The target is a DUF3806 domain-containing protein from Verrucomicrobiaceae.

Target sequence: MSQITTRPPNAEEQSILDGATAWVNELLEKEFKTKIRLTGTREDIPNLHTMLSEGPYTADPNAELTTFGIVFGHVLAREIPMRWVFYRDEQGSDLALQYQDLELFSFPCDMIFKRVEEGEDINEINLDLMLENLREALAEEAEKMRRSR

Starting minibinder sequence: PKEKEKVREKYIVKIIDDPDEEEVIFQLRNRENPEEIVFELTIPYENADDLAEIILEELEEFAESEGDEYLAKYANSIVILAAKAWKELEEEN

The predicted pose of the binder on its target:
């Protein structure tokens, strides 16, 4: 019997979430010498696509993909009614996005990494399509939950 | 819609270093017809520290004047590619 608990991110967890954005902005500022910055909105997606395709930037590509996953998570939270929570169940814990106040969760930290780990070409990852598919799936599941009570 | 979602699917971003003229040349070319230069900008070395900002400003003005919504949407991504290309040229020298 699975038990799920959630709570708001604590200060250290929030620092990890904010630090992902700061890390990407540092690349844009110091490595590429641009004034382009992440906005946390869907406008970031073309830039994220380009940066993913032009990587890796460090010797640890898995941590790097996790960082880009968090930045995509900020876009998801802005575009879909989800909020960051610290999620825990019997198998483990992670930062997640919770849809409204339902038991519907997404795990952006792993979304890009897992696709690459499963052999998907990073150049073919389509964050716009992932966002739209997620929006539709969550809305459908939420409606299903309302109707079944 | 079924429009291309990535800059590299529609364009080739090229940076040409011209040390004899002390200039950097930015070119945006049509990927399906690479001899076609869609937009070109020459940047003197004295302004090269601001290369990314200059390209962005000029590219956004060009996109607006042409009514090219795709180019306006992807201008930032194009500039990131240009900045990376320039950085790679500097590292090779």
């Amino acid at each position: 019997m699975s038990q799920i608990t959630t709570r708001p991110p604590n200060a250290e967890e929030q620092s990890i979430l904010d630090g992902a954005t700061a890390w990407v902005n540092e690349l844009l500022e110091k490595e590429f010498k641009t004034k382009i910055r992440l906005t946390g909105t869907r406008e970031d997606i073309p830039n994220l696509h380009t940066m993913l395709s032009e990587g890796p930037y460090t010797a640890d590509p898995n941590a790097e993909l996790t960082t880009f996953g968090i930045v995509f998570g900020h876009v998801l939270a802005r575009e879909i009614p989800m909020r960051w929570v610290f999620y825990r169940d019997e198998q483990g814990s992670d930062l997640a996005l919770q849809y409204q106040d339902l038991e519907l969760f997404s795990f952006p930290c792993d979304m890009i990494f897992k696709r690459v780990e499963e052999g998907e070409d990073i150049n073919e990852i389509n964050l716009d399509l992932m966002l739209e598919n997620l929006r539709e799936a969550l809305a459908e599941e939420a409606e299903k939950m309302r109707r079944s009570r | 819609p079924k429009e291309k979602e990535k800059v590299r699917e529609k364009y080739i971003v090229k940076i040409i270093d011209d040390p004899d003229e002390e200039e950097v040349i930015f070119q945006l070319r049509n990927r399906e017809n690479p001899e076609e230069i869609v937009f070109e900008l020459t940047i003197p070395y004295e302004n090269a520290d601001d290369l990314a900002e200059i390209i962005l400003e000029e590219l956004e003005e060009f996109a607006e004047s042409e009514g090219d919504e795709y180019l306006a949407k992807y201008a930032n991504s194009i500039v990131i590619l240009a900045a990376k290309a320039w950085k790679e040229l500097e590292e090779e020298n």

Every structure and outcome here comes from computational prediction, not from an experiment.

## Candidate 1

What happens when the starting binder, the first parent, takes K6D and A83V?

Result: Predicted affinity is much lower, and the binder cannot be placed reliably. In the parent, Lys6 on the first strand lies against the target's His49 and hydrogen-bonds to the backbone of its Asn123 and Ile125. Ala83, in the binder's second helix, rests on target Phe32. Aspartate shortens one side chain and reverses its charge, while valine enlarges the other. Either could be responsible.

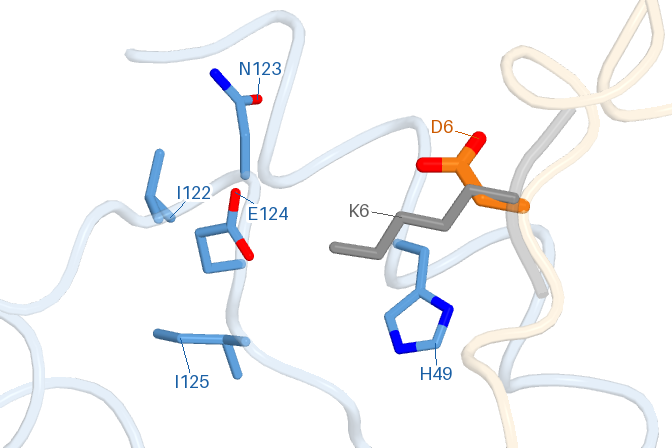
K6D near target His49, Asn123 and Ile125, with the old side chain in gray, the new one in orange and target residues in blue. Throughout, dashed lines are the polar contacts of just the one model drawn; the text goes by what most predictions agree on, which may be fewer bonds.

## Candidate 2

How does the parent respond to A52T with N76H?

Result: The pair gives far lower predicted affinity and an uncertain binding position. The binder's Ala52, in the first helix, and Asn76, in the second, normally meet Thr34 and Ile36 of a target loop. Both replacements are larger, so crowding is plausible.

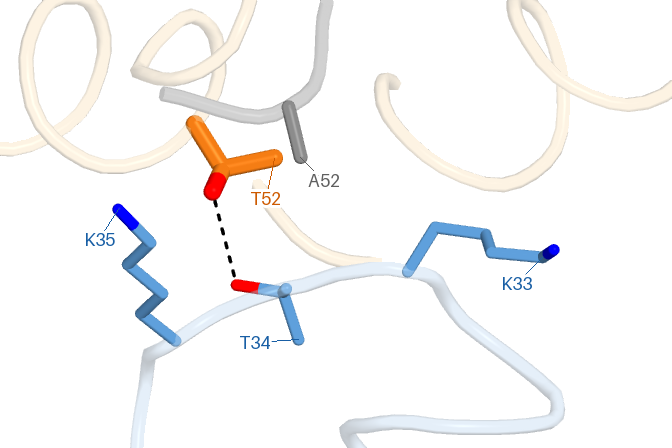
A52T beside target Lys33, Thr34 and Lys35.

## Candidate 3

What do K6Q and A83S do together?

Result: Predicted affinity is lower. The binder's Gln6 gives up lysine's contacts and only grazes target Glu54, while Ser83 hydrogen-bonds to the backbone of Phe32 where alanine rested against that residue. Binder Lys73 and Glu90 gain salt bridges to target Asp128 and Lys33, but Arg8 loses its bridge to Glu54. The new contacts apparently fail to repay the losses, and the parent stays.

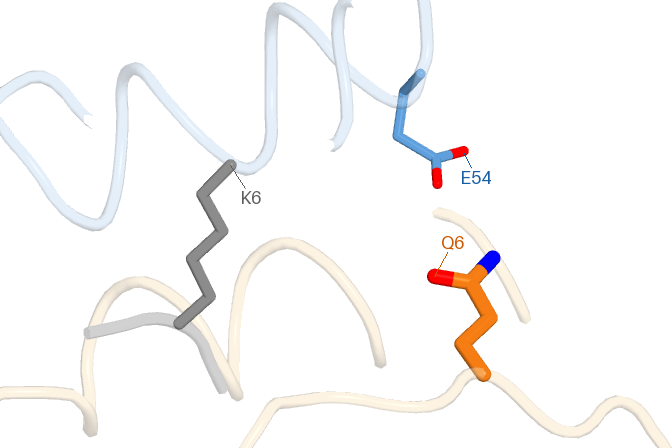
K6Q near target Glu54, with the old binder laid onto the new pose.

## Candidate 4

What is the effect of E53L, in the first helix?

Result: This change lowers predicted affinity. The binder's Glu53 lies against target Lys35, which leucine hardly reaches. A negative side chain probably suits this positive neighbor better than a hydrophobic one.

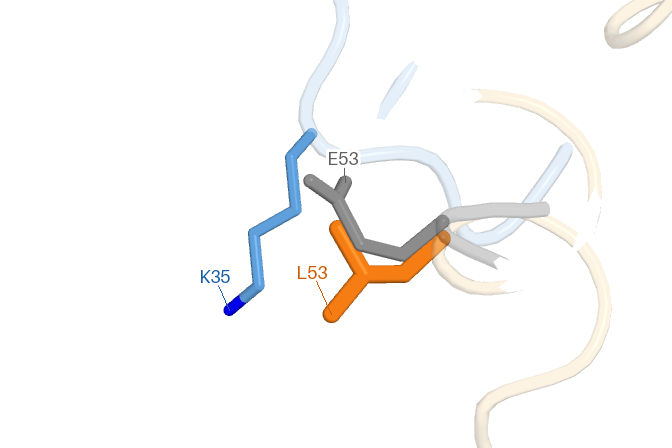
E53L beside target Lys35.

## Candidate 5

How do K6R and E53M fare?

Result: Predicted affinity is far lower, with no dependable model of the complex. Arginine keeps the charge at binder position 6 but brings a broader tip to the site by target His49. Methionine removes the negative charge beside target Lys35. Their effects cannot be separated.

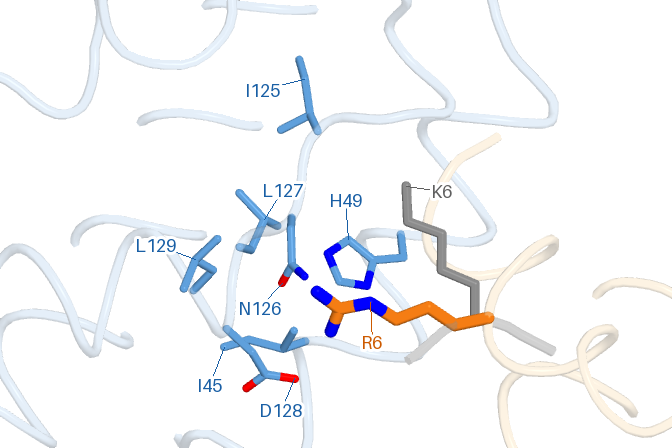
K6R near target His49, Ile125 and Asp128, with the variant laid onto the parent's pose.

## Candidate 6

What follows from P1E plus N76P?

Result: Much lower affinity is predicted, and the binder's placement is unresolved. Its Pro1 has no consistent target contact, whereas Asn76 touches target Ile36. Proline lacks the backbone hydrogen a helix relies on, making N76P the likelier cause, though it is not tested alone.

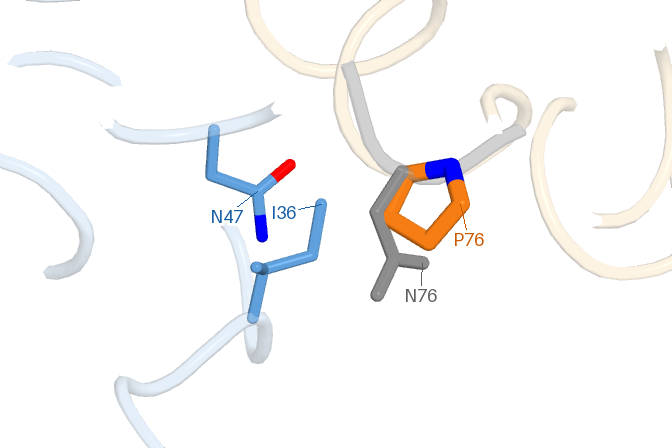
N76P near target Ile36 and Asn47, with the variant laid onto the parent's pose.

## Candidate 7

Where do A52D and V79S leave the design?

Result: Predicted affinity ends up far lower, without a trustworthy binding arrangement. The parent's Ala52 and Val79 present nonpolar surfaces to target Thr34 and Ile36. Charged or polar replacements may pay for shedding water without finding partners there.

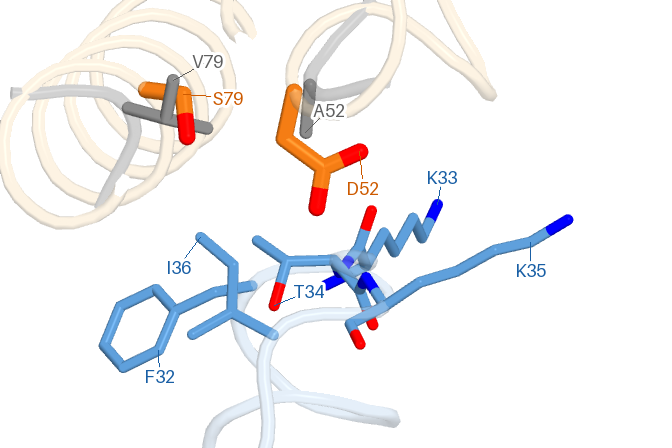
A52D and V79S beside target residues Phe32 through Ile36, with the variant laid onto the parent's pose.

## Candidate 8

What comes of combining E53D and K84R?

Result: Predicted affinity is about the same, so the parent is retained. Like glutamate, the binder's Asp53 lies against target Lys35, and it adds a salt bridge and a hydrogen bond to that residue's backbone. Arg84, in the second helix, keeps lysine's contact with target Phe32 and salt bridge to Glu54, adding a hydrogen bond to the Glu54 backbone. The contacts do not explain why these additions bring no gain.

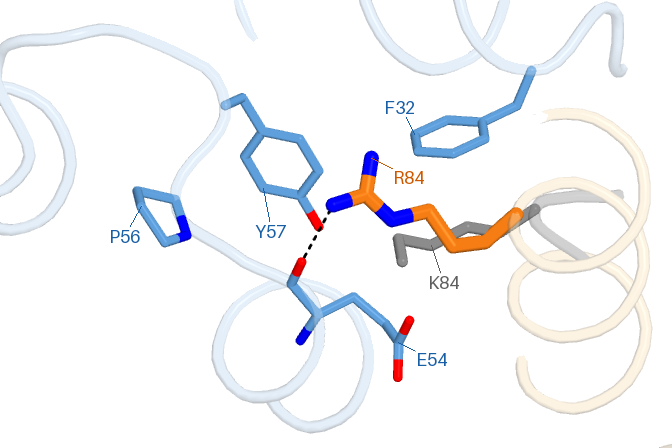
K84R near target Phe32, Glu54, Pro56 and Tyr57.

## Candidate 9

How does the binder do with L56K and V79T?

Result: Its predicted affinity is much lower, and no reliable docked structure emerges. In the parent, Leu56 from the first helix brushes target Ile36, and Val79 from the second sits against it. Lysine adds charge and threonine a hydroxyl, both probably poor matches for isoleucine.

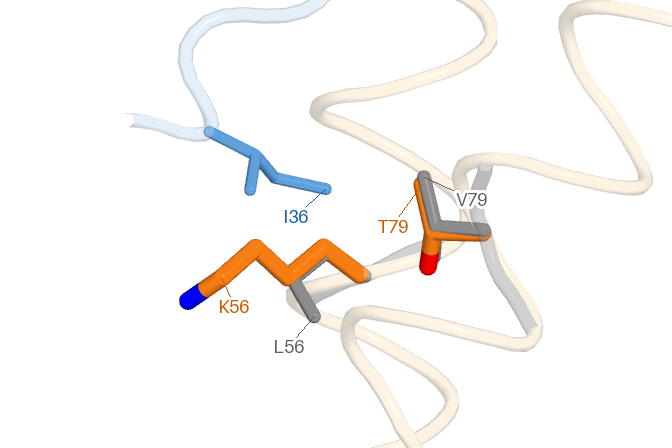
V79T and L56K around target Ile36, with the variant laid onto the parent's pose.

## Candidate 10

What happens with E5I and S77T?

Result: Predicted affinity falls far lower, and the binding position is in doubt. E5I removes a binder negative charge near target Asp128, which might seem helpful. Ser77, in the second helix, fits against target Pro46 and hydrogen-bonds with Pro46 and Asn47. Threonine's extra methyl group may disrupt that fit, but E5I cannot be ruled out.

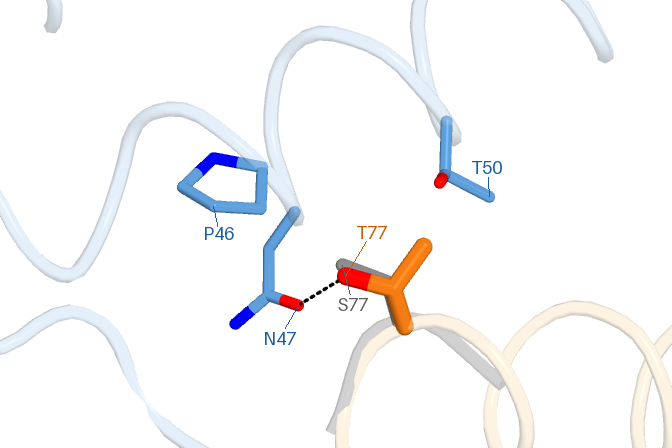
S77T near target Pro46, Asn47 and Thr50.

## Candidate 11

What do A52V and A83R bring?

Result: They bring far lower predicted affinity and no convincing placement. The parent's alanines sit against target Thr34 and Phe32. As with earlier enlargements at these positions, there may be too little room, although each was paired with another change.

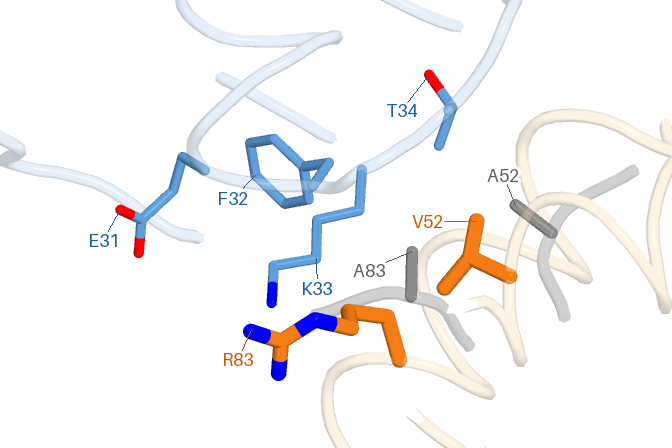
A52V and A83R beside target Glu31, Phe32, Lys33 and Thr34.

## Candidate 12

What does K87E, in the second helix, do on its own?

Result: Predicted affinity is much lower, and the modelled complex becomes unreliable. The binder's Lys87 rests against target Glu31 and forms a salt bridge with it. Glutamate would turn attraction into repulsion, a likely explanation for so large a loss from one change.

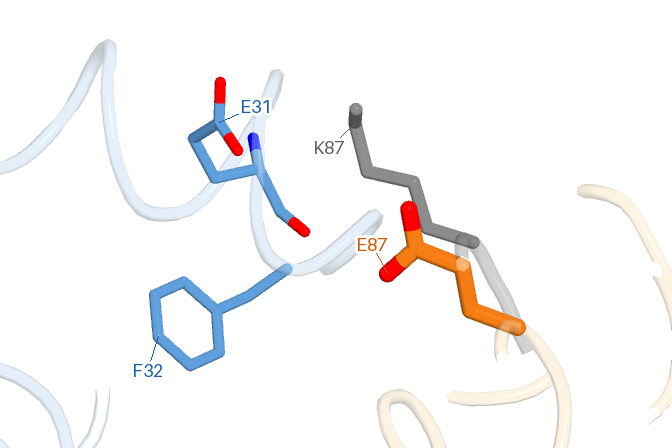
K87E beside target Glu31 and Phe32.

## Candidate 13

How does E53D fare alongside N76G?

Result: Predicted affinity is much higher, and this candidate becomes the parent. The binder's Asp53 contacts target Thr34 as well as Lys35 and hydrogen-bonds to the Lys35 backbone. Gly76 only skims target Ile36 and Asn47, while binder Leu56 settles onto Ile36 and Lys73 onto Pro46. Shortening both side chains may let the helices sit closer to the target, but this comparison cannot divide the credit.

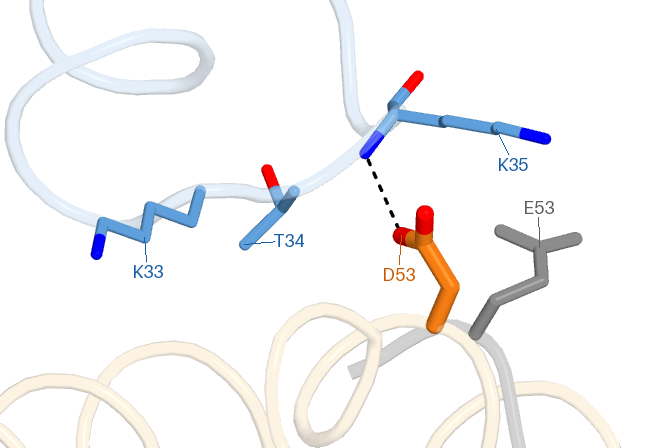
E53D beside target Lys33, Thr34 and Lys35.

## Candidate 14

What happens when the new parent takes D53E?

Result: Restoring glutamate makes predicted affinity lower, so Asp53 stays. The binder's Glu53 forms a salt bridge with target Lys35 but loses the backbone hydrogen bond and the Thr34 contact. Elsewhere, binder Ser77 gains a hydrogen bond to the Asn47 backbone, and Lys87 no longer rests on Glu31. With Gly76 present, aspartate's shorter reach seems to matter more than the salt bridge.

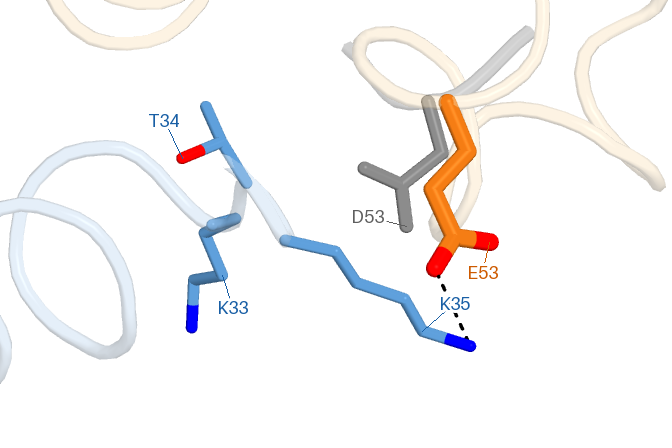
D53E beside target Lys33, Thr34 and Lys35.

## Candidate 15

What is the effect of L81A, in the second helix?

Result: Predicted affinity is higher, and the change is kept. The binder's Leu81 lies against target Thr50 and Glu54, whereas alanine makes only faint contact with Thr50. Binder Arg8 now hydrogen-bonds to Thr50, and Lys6 forms a salt bridge with Glu54, giving up His49 and the Ile125 backbone. Glu5 also no longer sits near the like charge of target Asp128. Removing leucine probably opens this polar patch to better-suited partners.

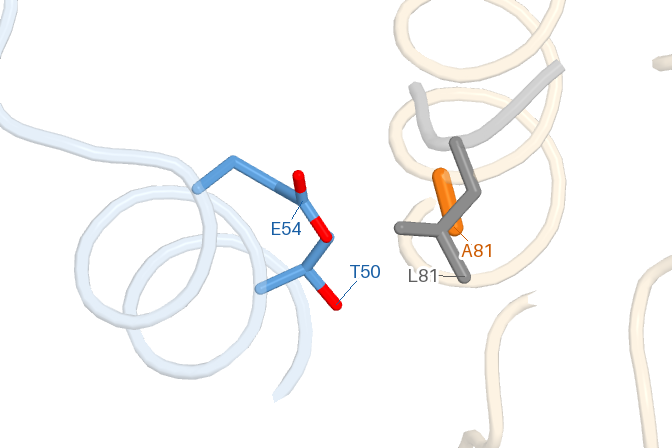
L81A beside target Thr50 and Glu54.

## The final design

Candidate 15 is the best design, carrying E53D, N76G and L81A. Its interface is modelled with confidence, and its predicted affinity is much higher than the starting binder's.

Final sequence: PKEKEKVREKYIVKIIDDPDEEEVIFQLRNRENPEEIVFELTIPYENADDLADIILEELEEFAESEGDEYLAKYAGSIVIAAAKAWKELEEEN

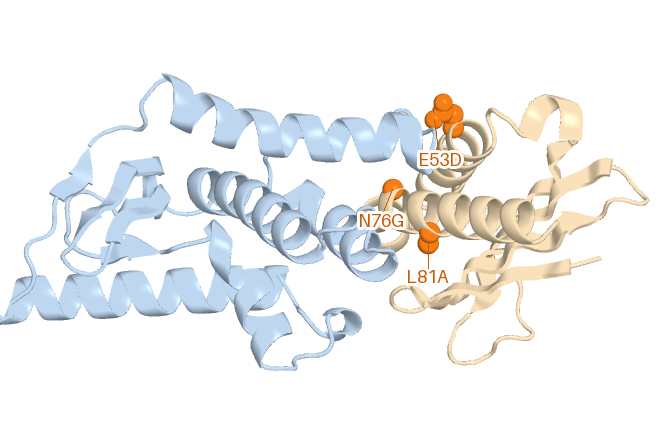
The whole final complex, with the target in pale blue, the binder in pale orange and side chains that differ from the start as orange spheres.

## What this target wants

The predictions favor a hydrophobic center. The binder's Ile80, never varied, contacts target Leu28, Phe32, Ile36, Asn47, Thr50 and Met51. Binder Leu56 and Val79 cover Ile36, while Tyr74 and Ser77 meet Pro46, with Ser77 also making hydrogen bonds to Asn47 and Thr50.

Around that center, they favor positive side chains facing the target's acids: binder Lys87 at Glu31, and Lys6, Arg8 and Lys84 at Glu54. Beside target Lys35, the preferred residue is a short, acidic Asp53 that bonds to the backbone. Small residues appear to suit binder positions 52, 76, 81 and 83, though only Ala81 is tested as a single change.

The clearest things to avoid are glutamate at binder position 87, leucine at 53 and, given Gly76, glutamate at 53. Paired changes also caution against enlarging Ala52, Ser77 or Ala83, placing histidine or proline at 76, replacing Lys6, and making positions 56 or 79 polar.